Client: The target is the CinA C-terminal domain-containing protein from a Gammaproteobacteria bacterium: MVNALIVANKTVATAESCTGGWIAKSITDIPGSSKCFLCGMVTYSDQSKKSILGIKSSILKDHGVVSEAVVREMSDKILKMNNSDLSVAVSGIAGPDGGSEDKPVGTVWISWSISSEGEVTSDAIKYNFIGERKLIRKQAVIIALKGLLERLVS

The starting minibinder is: MKKEKQEKFIEKVEKYLKEKGQNIKLYPIESGDSPDFLAMKGKRPLLLIEIRQNKKDKNKVDVFFLPLEEGIEEEFEIIKEAGEKYKKVVQ

The predicted pose of the binder on its target:
């Protein structure tokens, strides 16, 4: 992925919650990543999503932090703040606590945003990952990275 | 993916793996898109399986295997064989 971004002369930024910086770490593990990776923010609390990413309190209240609306805002905001070509954002419930009947442990929303010809578009997908906390987080990281690559080469 | 097709794929793949001496279980991932399954050996997660309709030929599916850890070369190859063999079950 990092080499593909460099060859394409494209940049990426990340906004993470439940993955705790693991997406950004995975990108920066690759030598030369400073050529394509602009910024990774870990907005772990509701307050940090408001204060750092500028996500409106009404969106957080109306949809909850683990939602399509919030994760789209996360990926759109981090992309626009850094003027990156791509972004990925993750918000979810890695557990063991924090689940509900409506959003059980393993519920993870991932959103990718793309800037092309001055237009920003995004798509978001809900996943119900299985396993314990570390495995849920790892699944989210791998899917986020794979989704970046797919959207870069398509 | 429809539940009955998920269950059929799991049944076929797990049977094939057992015949090859592998006690590997598949777990469906409930999502709006891929991936479709998690393969586990006991408590050890092995890989994710993703099945997609081919964009050029709607009568074909592609299957992809995403390793979750290192040192699973034997398991990876056998799961790949099983997944490729039974991928059409989910069409």
């Amino acid at each position: 992925m990092v080499n593909a971004l460099i060859v394409a002369n494209k940049t990426v930024a990340t906004a993470e919650s439940c993955t705790g910086g693991w997406i950004a770490k995975s990108i920066t593990d690759i030598p030369g990543s400073s050529k394509c990776f602009l910024c990774g923010m870990v907005t772990y609390s509701d307050q940090s999503k408001k204060s750092i990413l500028g996500i409106k309190s009404s969106i957080l209240k109306d949809h909850g932090v683990v939602s399509e609306a919030v994760v789209r805002e996360m990926s759109d905001k981090i992309l626009k703040m850094n003027n990156s070509d791509l972004s990925v954002a993750v918000s979810g419930i890695a557990g063991p606590d924090g689940g509900s009947e409506d959003k059980p442990v393993g519920t993870v929303w991932i959103s990718w945003s793309i800037s092309s010809e001055g237009e920003v578009t995004s798509d978001a997908i809900k996943y119900n990952f299985i396993g314990e906390r570390k495995l849920i987080r790892k699944q989210a990281v791998i899917i986020a990275l794979k989704g970046l690559l797919e959207r870069l080469v398509s | 993916m429809k539940k009955e097709k998920q269950e059929k794929f799991i049944e076929k793949v797990e049977k094939y793996l057992k015949e090859k001496g592998q006690n590997i279980k598949l777990y469906p991932i409930e999502s709006g898109d891929s991936p479709d399954f998690l393969a586990m050996k006991g408590k050890r997660p092995l890989l994710l399986i993703e099945i997609r309709q081919n964009k050029k030929d709607k009568n074909k599916v592609d299957v992809f295997f995403l390793p979750l850890e290192e040192g699973i070369e034997e398991e990876f190859e056998i799961i790949k064989e099983a997944g490729e063999k039974y991928k059409k079950v989910v069409q």

Consultant: Every structure and binding outcome here is a prediction from modelling, not a measurement.

Client: Would changing the binder's glycine 32 to lysine and leucine 38 to isoleucine improve it?

Consultant: Probably not; predicted binding is worse. Loop residue Gly32 originally grazes the target's Lys126, and strand residue Leu38 rests against its Ile130. The variant has no reliable placement, so its contacts cannot tell us which substitution hurts.

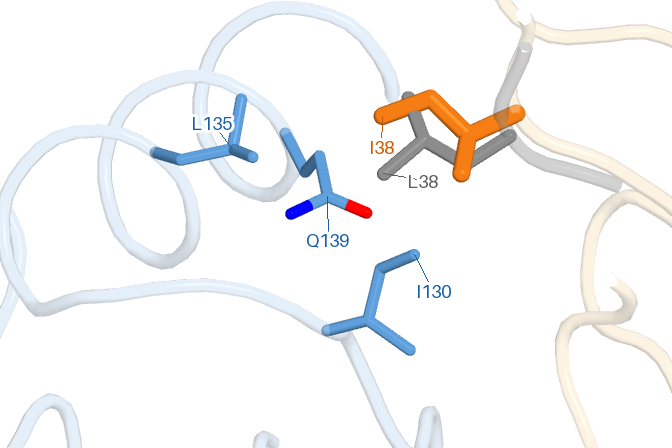
Leucine 38 to isoleucine near Ile130, Leu135 and Gln139, with the old side chain gray, the new one orange and target residues blue. Dashes in these pictures mark polar contacts in a single prediction; the discussion ignores those that don't recur across predictions.

Client: Is the binder worse after isoleucine 29 to leucine and glutamate 30 to proline?

Consultant: Yes, it is predicted to bind worse. In the starting loop, Ile29 touches the target's Phe129, and Glu30 pairs backbone to backbone with its Asn128. The new pose is uncertain. Proline lacks a backbone NH and might disrupt that pairing, though leucine could also contribute.

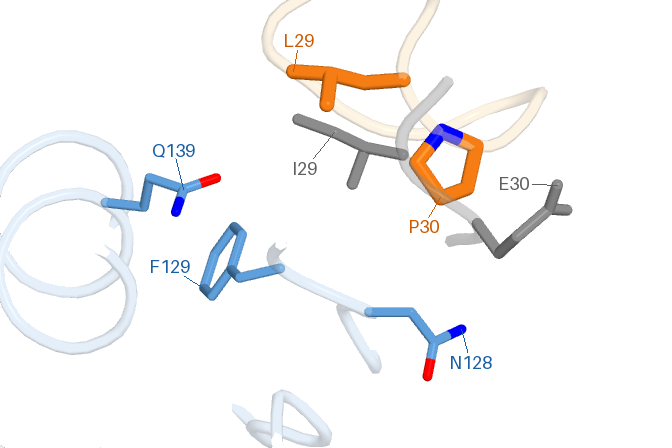
Isoleucine 29 to leucine and glutamate 30 to proline, with target Asn128, Phe129 and Gln139.

Client: Is binding gained or reduced with glycine 32 to methionine and leucine 48 to phenylalanine?

Consultant: Reduced, by prediction. Leu48, on a binder strand, starts against Ile143 of the target's helix. No convincing pose emerges, and either larger side chain might crowd the interface.

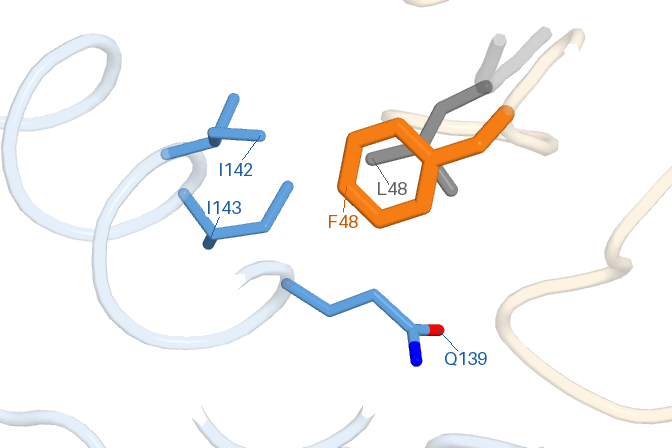
Leucine 48 to phenylalanine, with target Gln139, Ile142 and Ile143.

Client: What is your verdict on leucine 38 to phenylalanine, proline 45 to asparagine and arginine 52 to asparagine?

Consultant: A predicted hindrance. Leu38 and Pro45 make nonpolar contacts with the target's Ile130 and Leu135, while Arg52 forms a salt bridge with its Glu150. Neutral asparagine cannot supply that charge, but with the pose unresolved I cannot apportion blame.

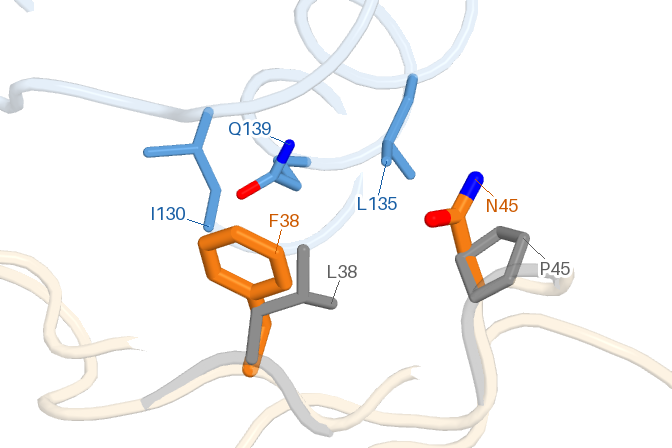
Leucine 38 to phenylalanine and proline 45 to asparagine, laid onto the earlier pose beside target Ile130, Leu135 and Gln139.

Client: Would aspartate 33 to valine and arginine 52 to tryptophan make it better?

Consultant: Probably not; it looks worse in the model. Loop residue Asp33 starts against the target's Ile125. The variant cannot be placed reliably, though losing the positive charge facing target Glu150 is again a plausible cost.

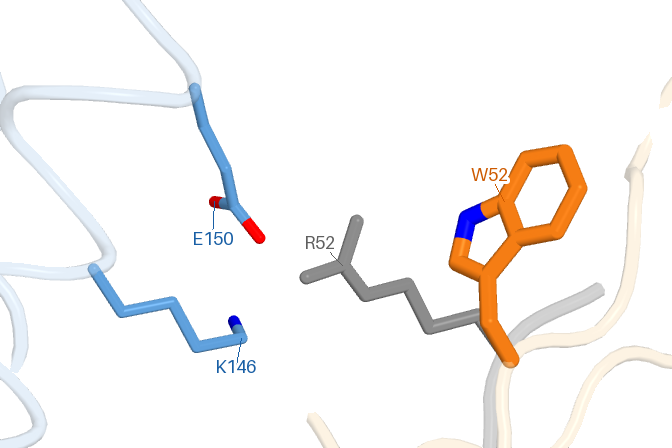
Arginine 52 to tryptophan, laid onto the earlier pose beside target Lys146 and Glu150.

Client: Is it a worse binder after aspartate 36 to asparagine and phenylalanine 64 to tryptophan?

Consultant: No, it is predicted to bind far better, and both substitutions are kept. Neither original strand residue touches the target steadily. Trp64 now lies against the target's Lys146 and Glu150, while Asn36 brushes its Tyr127 and Ile143. The larger ring plausibly covers the hydrocarbon stems of those charged side chains, although this step does not isolate its contribution. The gain comes despite binder Glu30 and Ser34 losing some hydrogen bonding and Asp33 leaving target Ile125.

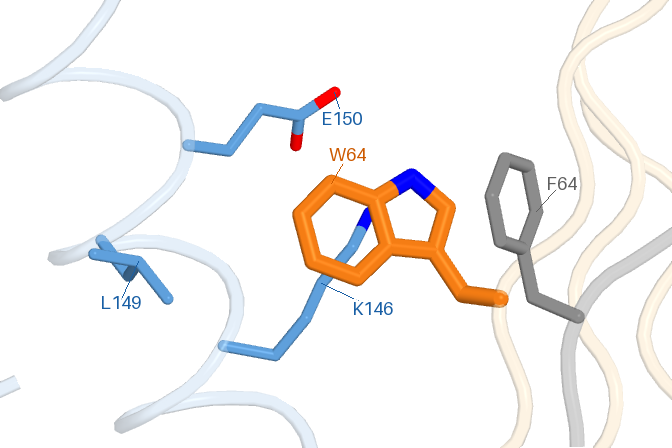
Phenylalanine 64 to tryptophan, with target Lys146, Leu149 and Glu150.

Client: Is binding gained or reduced with glutamate 50 to arginine and leucine 66 to proline?

Consultant: Sharply reduced, the model says, against the new best design so far. There, Glu50 forms a salt bridge with the target's Lys146, and Leu66 nestles against its Ile142 and Lys146. The variant has no dependable pose. Arginine could repel the lysine, and proline could distort the binder's strand.

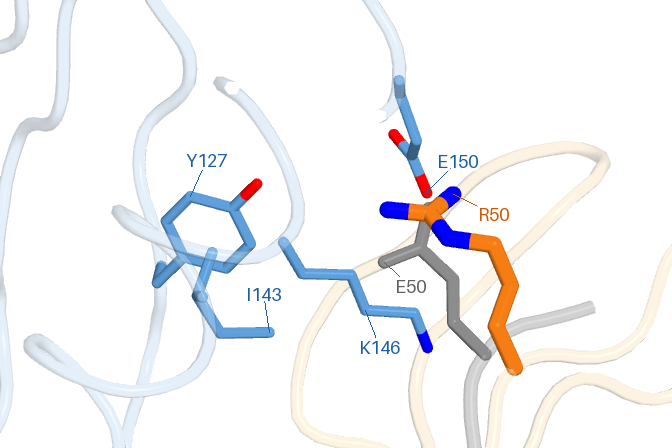
Glutamate 50 to arginine, with target Tyr127, Ile143, Lys146 and Glu150.

Client: Do proline 45 to aspartate and arginine 52 to lysine help, hinder or do neither?

Consultant: They are predicted to hinder. Asp45 still touches the target's Leu135. Lys52 keeps the salt bridge to its Glu150, also packs against it, and remains near the like-charged Lys146. With the contacts preserved, the cause is unclear, though a carboxylate may suit leucine less well than proline's nonpolar ring does.

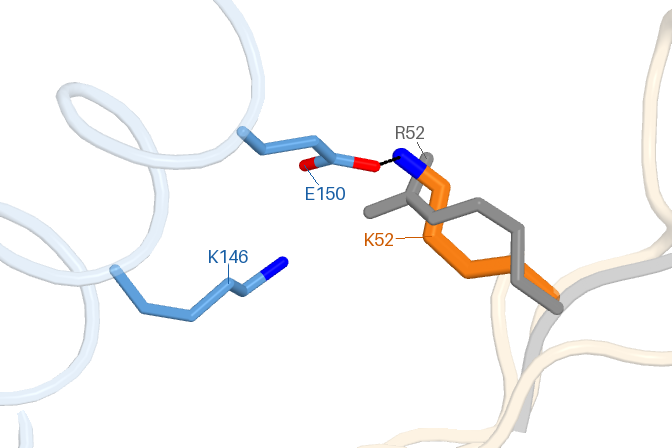
Arginine 52 to lysine, with target Lys146 and Glu150.

Client: Would proline 35 to serine, glutamine 53 to proline and glutamate 75 to aspartate improve the binder?

Consultant: Probably, yes; predicted binding improves, and all three carry forward. Positions 35 and 53 sit in binder strands and 75 in a helix. None holds a steady target contact just before or after this step, so contacts do not explain the gain.

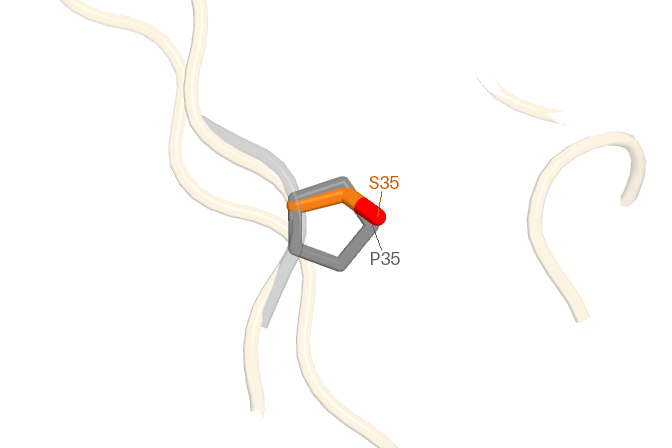
Proline 35 to serine, with no target residue close enough to draw.

Client: Is it worse after isoleucine 29 to lysine, glutamate 30 to glutamine and tryptophan 64 to tyrosine?

Consultant: Yes, far worse by prediction. In the best design so far, Ile29 touches the target's Phe129 and Ile130, Glu30 hydrogen-bonds to its Asn128, and Trp64 covers its Lys146 and Glu150. These substitutions alter both ends of the interface and leave no trustworthy pose.

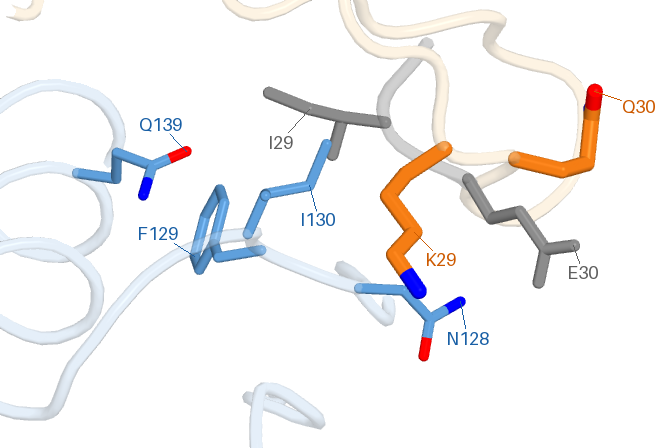
Isoleucine 29 to lysine and glutamate 30 to glutamine, with target Asn128, Phe129, Ile130 and Gln139.

Client: Is binding gained or reduced with proline 28 to alanine and isoleucine 29 to aspartate?

Consultant: Greatly reduced in the model. Position 28, on a strand, only skims the target's Ile130 either way. Asp29 gives up target Phe129 and Ile130 and touches Asn128 instead. That lost packing may be the cost, though removing proline could also loosen the backbone.

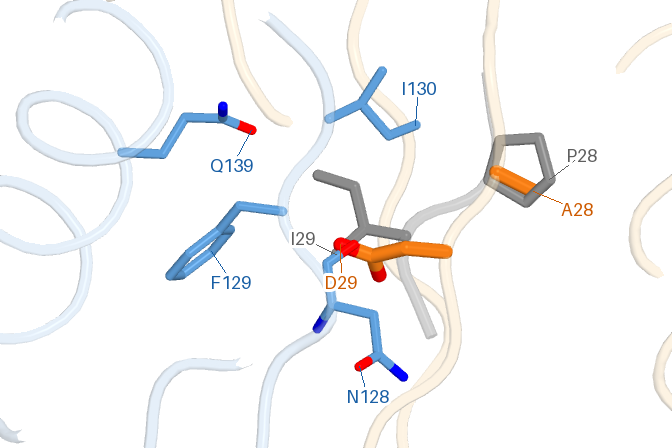
Proline 28 to alanine and isoleucine 29 to aspartate, with target Asn128, Phe129, Ile130 and Gln139.

Client: What is your verdict on glutamate 30 to glutamine and glutamate 69 to aspartate?

Consultant: Neither help nor hindrance is predicted, so they are not kept. Gln30 loses a hydrogen bond to the target's Asn128 but retains the backbone pairing, which suggests the charge is dispensable. Loop position 69 only grazes target Lys138 in either form. Binder Gly32 also loses its backbone bond to target Lys126, with no evident net cost.

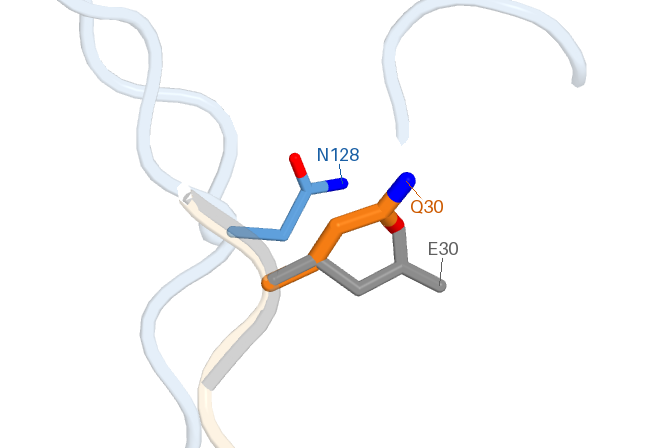
Glutamate 30 to glutamine, with target Asn128.

Client: Would aspartate 33 to valine, arginine 44 to lysine and glutamate 74 to aspartate make it better?

Consultant: Probably not; predicted binding looks unchanged, and the best design so far stands. These loop, strand and helix positions lack steady target contacts before and after. Elsewhere, binder Leu68 gains packing and Glu69 a salt bridge with the target's Lys138, without a clear benefit.

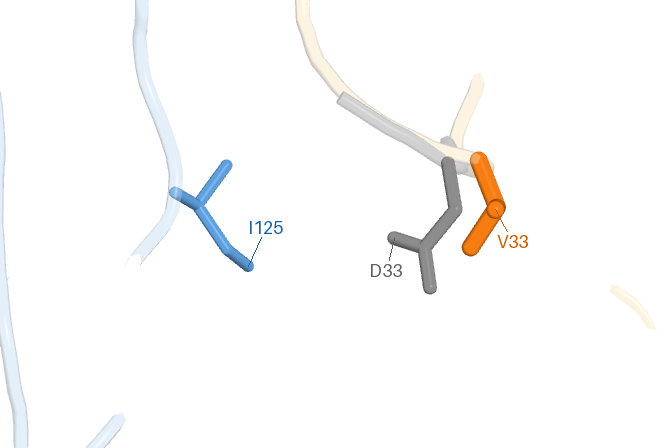
Aspartate 33 to valine, with target Ile125.

Client: Is it a worse binder after isoleucine 29 to glutamate and leucine 68 to valine?

Consultant: No, it is expected to bind about the same, and neither is adopted. Glu29 keeps contact with the target's Phe129 and Ile130 and adds a hydrogen bond to the Ile130 backbone. Its extra length over aspartate may allow this. In its loop, Val68 retains the backbone hydrogen bond with target Lys138 and the contact with Ile142. It trades packing against target Gln139 for Lys138, while binder Leu38 picks up Gln139.

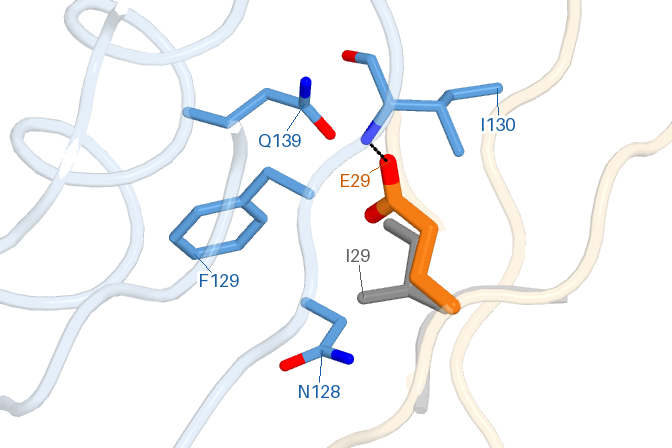
Isoleucine 29 to glutamate, with target Asn128, Phe129, Ile130 and Gln139.

Client: Is binding gained or reduced with isoleucine 29 to valine, leucine 48 to alanine and leucine 66 to phenylalanine?

Consultant: Much reduced, by prediction. Val29 keeps the target's Phe129 but loses Ile130, and Ala48 no longer reaches its Gln139 or Ile143. Phe66 still meets target Ile142 and Lys146. Binder Trp64 slips off target Glu150, and Leu68 shifts from Gln139 to Lys138. The shorter side chains probably leave gaps, though the larger ring may contribute.

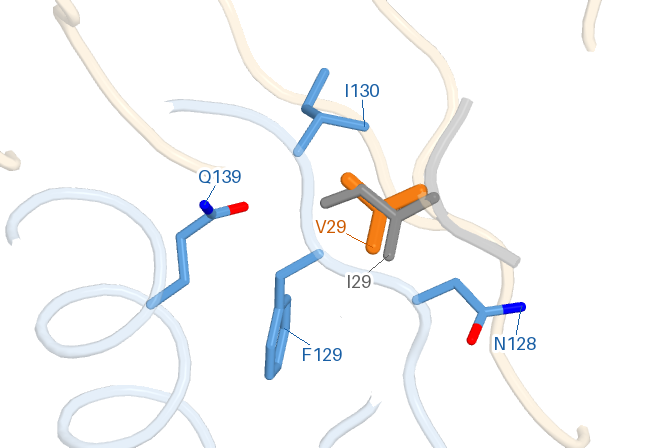
Isoleucine 29 to valine, with target Asn128, Phe129, Ile130 and Gln139.

Client: Which design is best overall?

Consultant: The one carrying Ser35, Asn36, Pro53, Trp64 and Asp75. It has a confidently modelled interface and is predicted to bind far better than the start: MKKEKQEKFIEKVEKYLKEKGQNIKLYPIESGDSSNFLAMKGKRPLLLIEIRPNKKDKNKVDVWFLPLEEGIEEDFEIIKEAGEKYKKVVQ

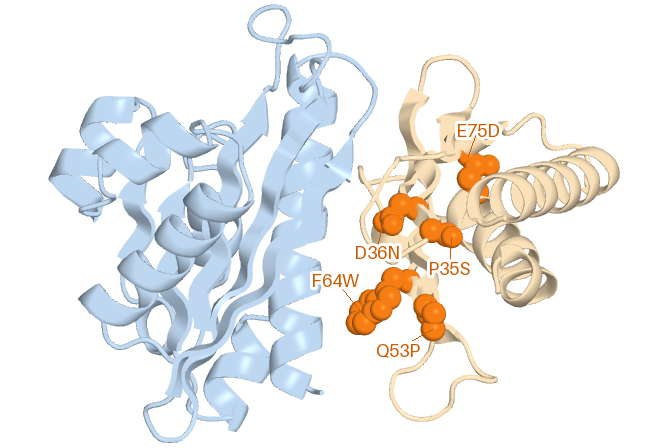
The final complex, with the target pale blue, the binder pale orange and the substituted side chains as orange spheres.

Client: What does this target want from a binder?

Consultant: Along the target's strand, the predictions favor backbone pairing from binder Glu30 and Gly32 to Asn128 and Lys126, with Ser31 against Tyr127. At the following target loop, they favor a position 29 that reaches both Phe129 and Ile130, as isoleucine and glutamate do, with binder Tyr27 and Leu38 also covering Ile130.

Along the target's helix, they favor nonpolar packing from binder Pro45, Leu48, Leu66 and Leu68 over Leu135, Gln139, Ile142 and Ile143. Target Lys146 and Glu150 suit tryptophan at 64, beside a negative charge at 50 and arginine at 52.

The predictions argue against proline at 30 or 66, bulk at 32, short side chains at 29 or 48, aspartate at 45, and reversing or removing the charges at 50 and 52. Each of those substitutions comes with others, so the individual warnings remain inferences.